Changing a nanobody's contacts with a DUF2325 domain

A histidine in one of the target's helices stood out at this site, with side chains from across the nanobody gathered around it. The target was a DUF2325 domain-containing protein from Bacillota, possibly just one domain of it. All structures and binding effects here were computed, and none was measured.

Target sequence: MSIVVIGGDHLGSIEKNLYAVGVQELTHISGRNSPAKAKLAISKKTDAVLVLTDYINHNTAAMAKNLAKAHSIPLIFAKRSWTSVAEKLKSEGIIGR

Starting nanobody: QVQLVESGGGLVQPGGSLRLSCAASRSLSDFLVYGWYRQAPGKERESVASHNINGRTDYADSVKGRFTISRDNAKNTVYLQMNSLKPEDTAVYYCTTFDRDTHRMSWGQGTQVTVSS

Numbering runs sequentially along each chain and follows no antibody scheme. Each mutant was built on, and compared with, the best design so far, the incumbent.

1. V33T with R104D was predicted to stabilize the complex, and this mutant became the incumbent. In CDR1, Val33 had rested against target Ile56, Asn57 and His58. The similarly sized Thr33 let go of Ile56 but hydrogen-bonded to His58, which lost its bonds to binder Gly35 and Ser47. CDR3 position 104 only grazed target Lys65 before and after, though an acid should suit a lysine neighbour better. Either change could have contributed.

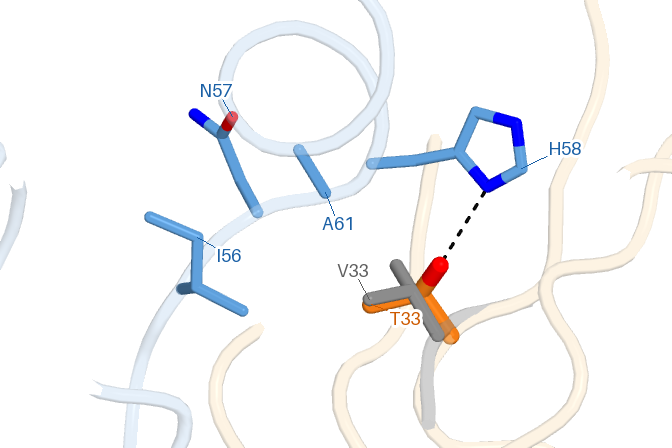
V33T beside target Ile56, Asn57, His58 and Ala61, with the old side chain gray, the new one orange and target residues blue. These views use one predicted model apiece and draw its polar contacts as dashes; the text counts only contacts that most of the models share.

2. N52R was predicted to destabilize the complex severely. Asn52, in CDR2, had hydrogen-bonded to the backbone of target Thr53 and Ile56 while leaning on Tyr55. The mutant had no reliable docked structure. Arginine was probably too long to replace a short amide so close to the target's main chain.

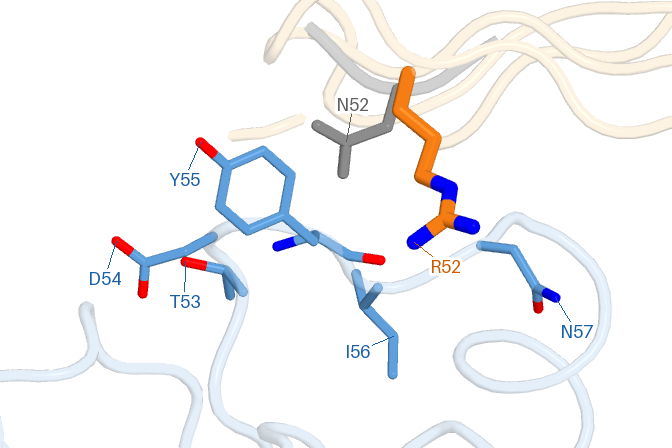
N52R laid onto the earlier design's pose, with target Thr53 through Asn57.

3. Y34H left predicted stability essentially unchanged, so the incumbent stayed. Either ring at this CDR1 position merely brushed target His58. Binder Ser50 gained a hydrogen bond to the His58 backbone, and binder Asp104 a salt bridge to target Lys65, without any clear benefit.

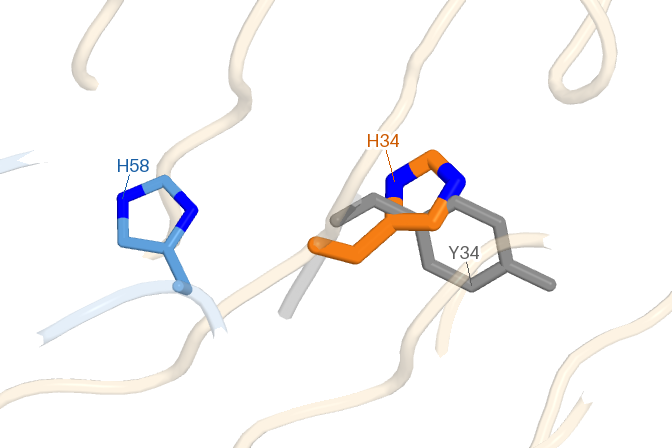
Y34H near target His58.

4. With M105I, the model predicted a more stable complex, and the change was carried forward. Met105, in CDR3, had lain against target His58 and Ala62. Ile105 kept Ala62 and touched Lys65 instead of His58. A shorter, stiffer hydrophobic side chain may have fitted this helix surface better.

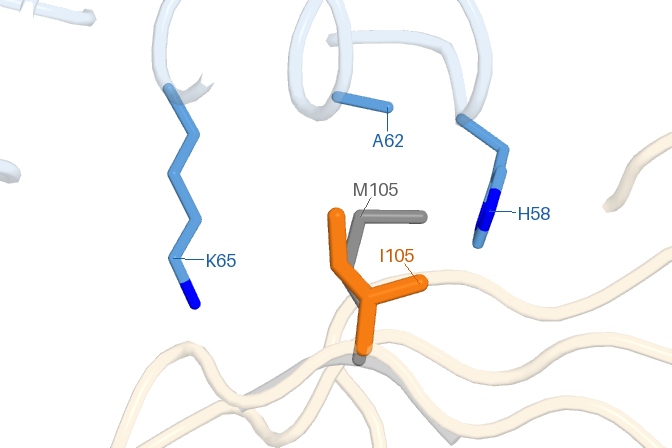
M105I with target His58, Ala62 and Lys65.

5. F98M was predicted to stabilize the complex and joined the incumbent. In CDR3, Phe98 had covered target Ala61, Ala62, Lys65 and Phe77, whereas Met98 kept only Ala61 and Phe77. Perhaps the flexible chain let its neighbours settle, as binder Tyr37 now nestled against target Asn59. The Ser50 hydrogen bond and Asp104 salt bridge also appeared, although they had brought no clear gain with Y34H.

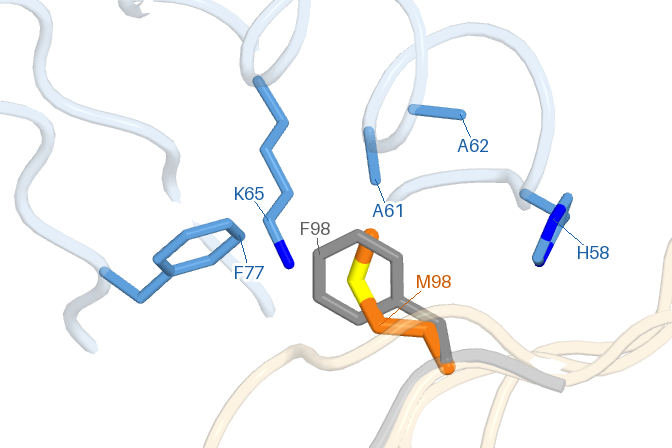
F98M among target His58, Ala61, Ala62, Lys65 and Phe77.

6. T97W was predicted to destabilize the complex and was dropped. Threonine and tryptophan both made only glancing contact with target His58, so the contacts did not explain the loss. The bulky ring might have disturbed CDR3 itself.

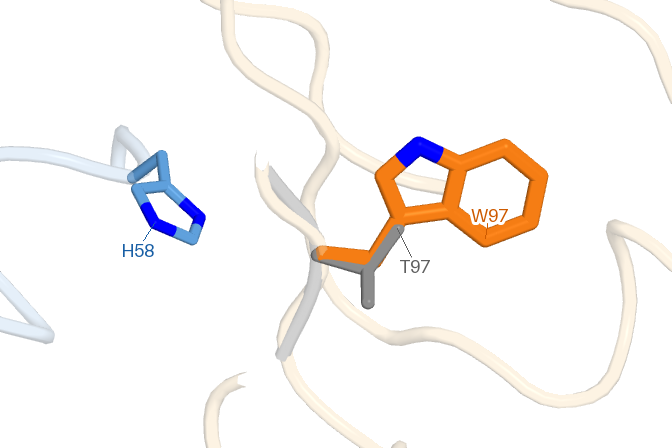
T97W near target His58.

7. R56L gave a complex predicted to be less stable. Arg56, in CDR2, had lain on target Tyr55, close to the like charge of target Arg32. Leucine removed that apparent repulsion and touched target Arg32, Tyr55, Ile56 and Asn57. However, binder Leu32 and Thr33, both on target Ile56 in the incumbent, came off it, which may have outweighed the new contacts.

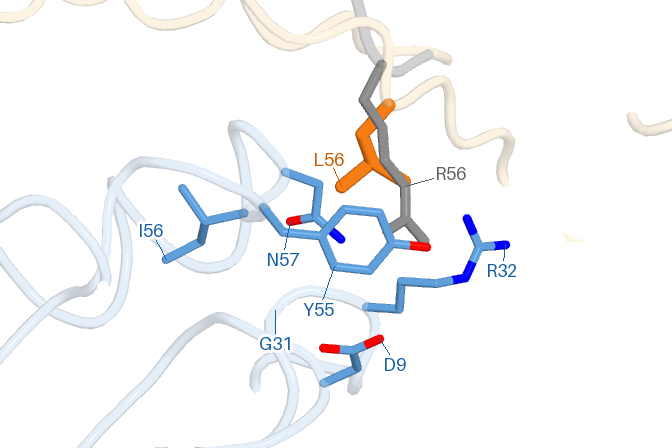
R56L with target Asp9, Gly31, Arg32, Tyr55, Ile56 and Asn57.

8. Together, N52V and H103L were predicted to destabilize the complex greatly. No trustworthy pose emerged. Valine could not make the side-chain hydrogen bonds that Asn52 had offered the target loop. His103, in CDR3, had sat against target Phe77 and bonded through its backbone to Lys65. Losing the amide fitted the N52R result, but the changes were not separated.

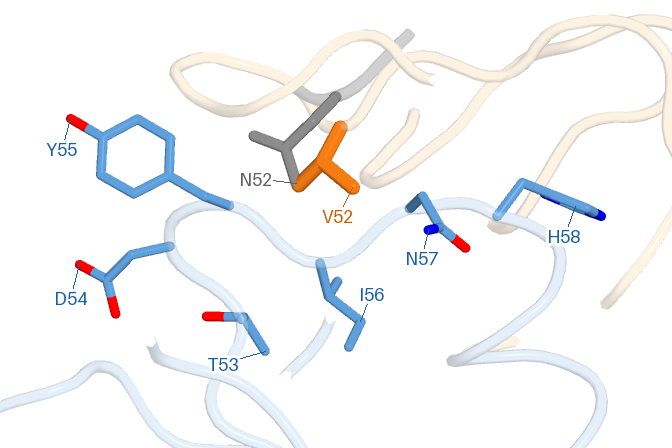
N52V laid onto the earlier design's pose, with target Thr53 through His58.

9. Y34M with M98F brought a large predicted destabilization. The nanobody shifted: Met34 had no consistent target contact, and Phe98 left target Ala61 for Thr53, Ile56 and His58 while keeping Phe77. Binder Thr33 lost its bond to His58, and framework Arg45 bonded to target Asn59. Phe98 had carried a more modest cost earlier, so Met34 or the combination probably added to the damage.

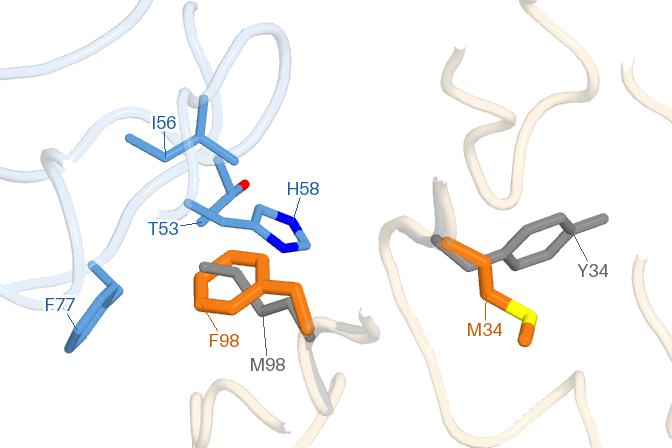
M98F and Y34M with target Thr53, Ile56, His58 and Phe77, the old binder laid onto the new pose.

10. T33V, a reversion to the starting residue, was predicted to destabilize the complex sharply. Valine still touched target His58 but lost the hydrogen bond to it and the contact with Ile56. The pose shifted, and binder Tyr37 lost its bond to target Asn59. Since valine has a methyl where threonine has a hydroxyl, that hydroxyl appeared to hold this incumbent in register.

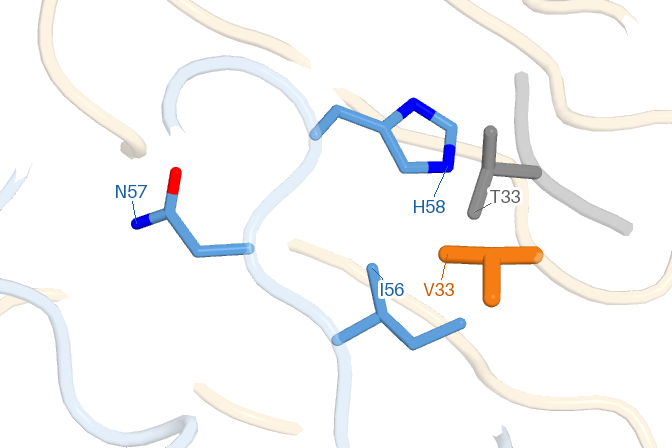
T33V beside target Ile56, Asn57 and His58.

11. Predicted stability fell steeply with L32H and T97S. Leu32, in CDR1, had spanned target Thr53, Ile56 and Phe77, but the more polar histidine reached only Thr53. Position 97 still scarcely met target His58. Lost hydrophobic packing seemed the likelier cause, though neither change was tested alone.

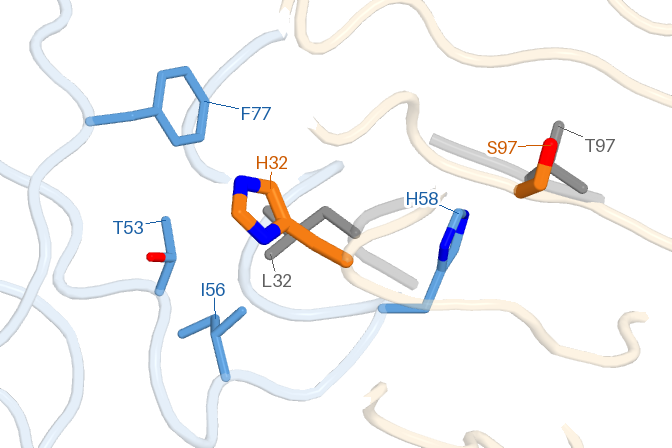
L32H and T97S with target Thr53, Ile56, His58 and Phe77.

12. N54F plus T102G was predicted to destabilize the complex heavily. Asn54, in CDR2, had hydrogen-bonded to the backbone of target Asp54 and rested on Tyr55, while Thr102, in CDR3, had only skimmed target Lys65. The mutant's placement was uncertain. Phenylalanine lacks the amide and glycine could have loosened CDR3, so either might have been responsible.

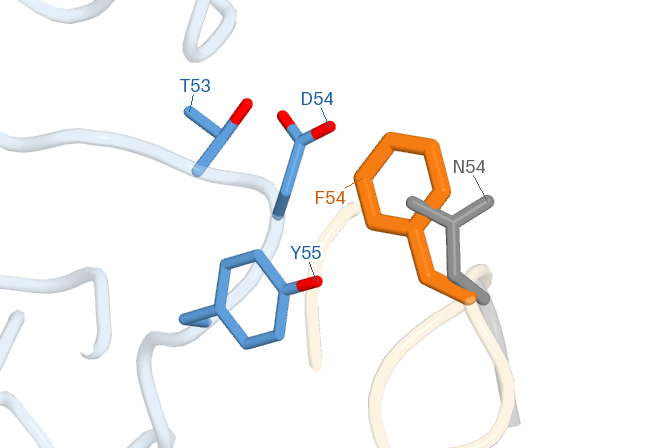
N54F beside target Thr53, Asp54 and Tyr55.

13. R56P was predicted to destabilize the complex. Proline shed the positive charge and made contact with target Arg32 as well as Tyr55. As with R56L, though, binder Leu32 and Thr33 parted from target Ile56, hinting that the arginine helped seat the nanobody.

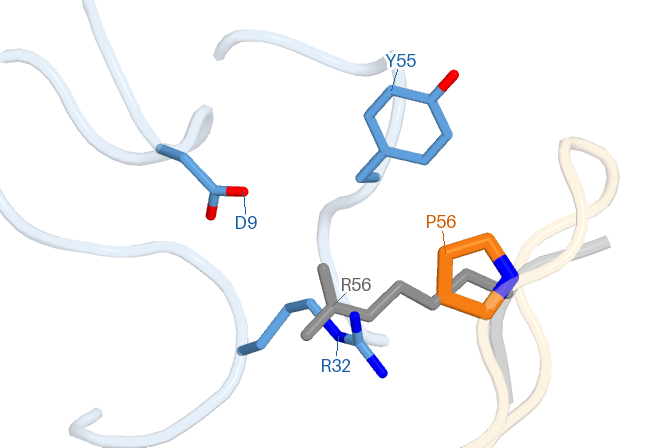
R56P with target Asp9, Arg32 and Tyr55.

14. For T96L, the prediction was a far less stable complex. Thr96, at the base of CDR3, had both pressed against target His58 and hydrogen-bonded to it. With leucine, no dependable pose was found. A larger side chain without a hydroxyl probably crowded the histidine while depriving it of a polar partner.

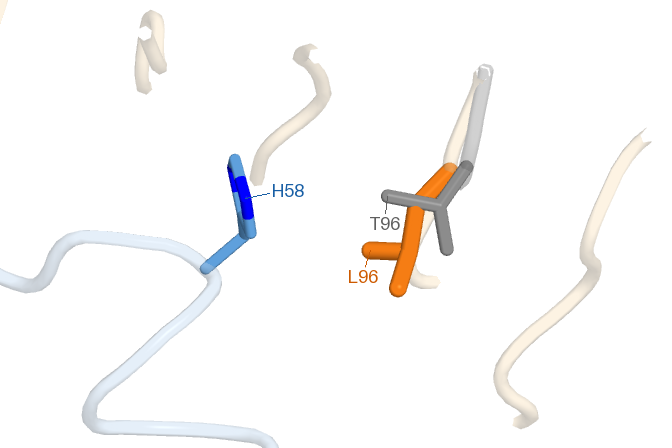
T96L next to target His58.

15. N54R was predicted to destabilize the complex. The arginine stayed on target Tyr55 and formed a salt bridge with target Asp54, but the asparagine's hydrogen bond to the Asp54 backbone was gone. A charge pair on a long, mobile side chain was apparently a poor trade for that short bond.

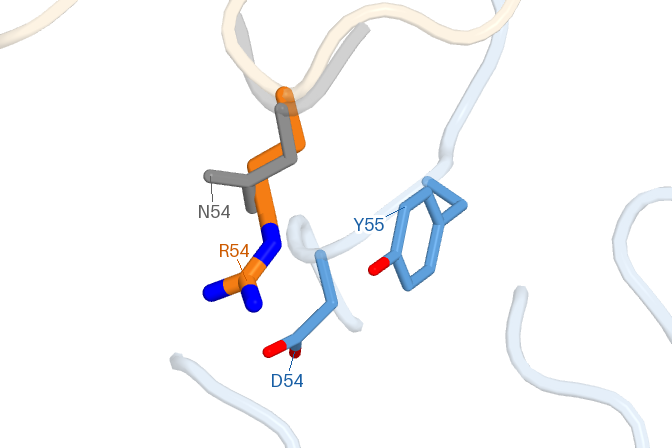
N54R with target Asp54 and Tyr55.

16. R56Y lowered the complex's predicted stability. The tyrosine lay against target Tyr55 and Ile56, and new hydrogen bonds formed nearby, including one from binder Asp58 to target Asn57. Yet binder Leu32 and Thr33 again lost Ile56. This recurring loss was a plausible reason why removing the like charge had not helped.

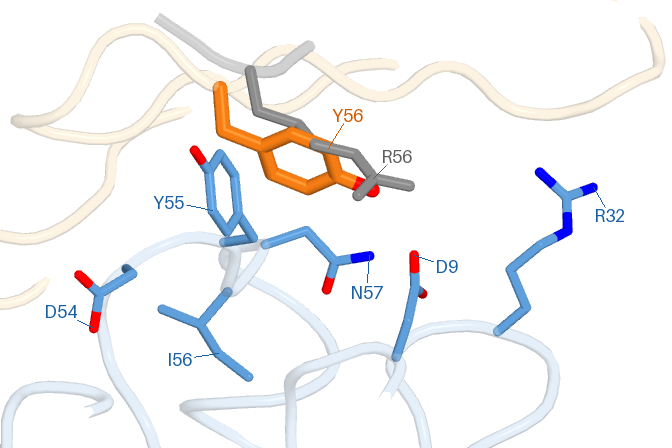
R56Y with target Asp9, Arg32 and Asp54 through Asn57.

17. Combining T33I and H103F was predicted to destabilize the complex drastically. The model could not place this mutant with confidence. Isoleucine removed the hydroxyl that had bonded to target His58, and phenylalanine replaced the histidine beside target Lys65 and Phe77. Given T33V, the missing hydroxyl could have sufficed, leaving the effect of Phe103 unknown.

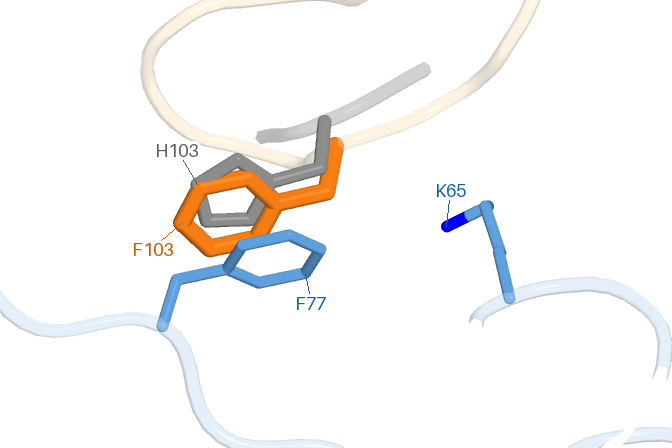
H103F with target Lys65 and Phe77.

18. A large destabilization was predicted for N54H. The histidine touched target Asp54 but kept neither the hydrogen bond to its backbone nor the Tyr55 contact. Binder Leu32 and Thr33 also left target Ile56, and binder Ser50 lost its bond to the His58 backbone. Although polar, the ring seemed unable to match the amide's geometry.

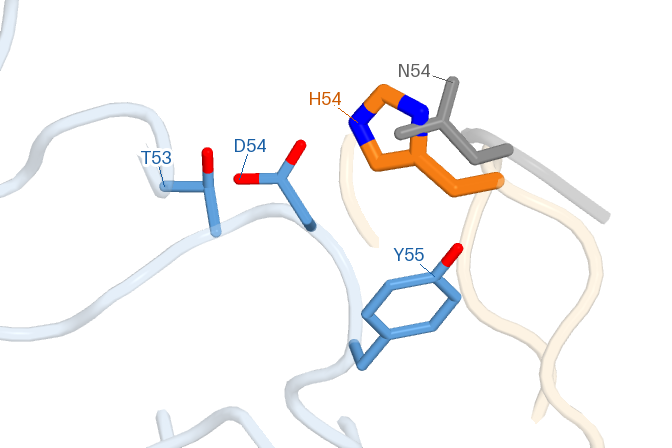
N54H beside target Thr53, Asp54 and Tyr55.

The best design overall was mutant 5, carrying V33T, F98M, R104D and M105I. It was predicted to form a far more stable complex than the starting nanobody, with a confidently modelled interface.

Final nanobody: QVQLVESGGGLVQPGGSLRLSCAASRSLSDFLTYGWYRQAPGKERESVASHNINGRTDYADSVKGRFTISRDNAKNTVYLQMNSLKPEDTAVYYCTTMDRDTHDISWGQGTQVTVSS

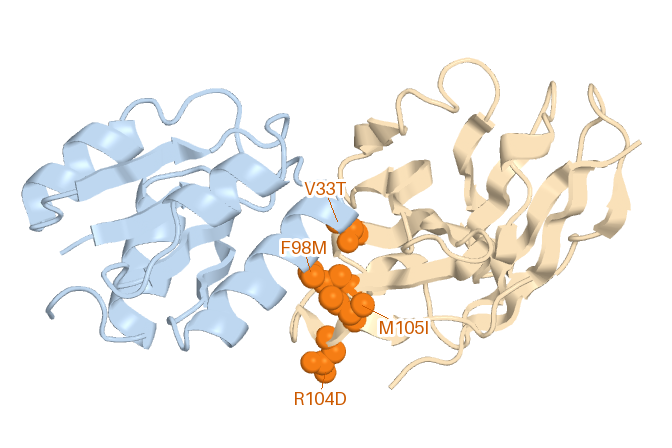
The whole final complex, with the target pale blue, the binder pale orange and side chains that differ from the start as orange spheres.

Above all, the predictions favored small hydroxyl-bearing partners for target His58, namely binder Thr33 and Thr96, with Ser50 bonding to its backbone and Tyr37 to neighbouring Asn59. Along the target loop from Thr53 to Ile56, they favored short amides that could reach the backbone, as binder Asn52 and Asn54 did. Target Ile56, Phe77, Ala61 and Ala62 were best served by nonaromatic hydrophobic side chains: binder Leu32, Met98 and Ile105. Binder His103 and Asp104 met target Lys65, though neither one's value was isolated.

The changes to avoid, by these predictions, were swapping either threonine at His58 for a hydrophobic residue, enlarging the CDR2 asparagines and putting a bulky ring at binder position 97. Binder Arg56 was also worth keeping despite its like-charged neighbour, since every replacement tried cost CDR1 its hold on target Ile56.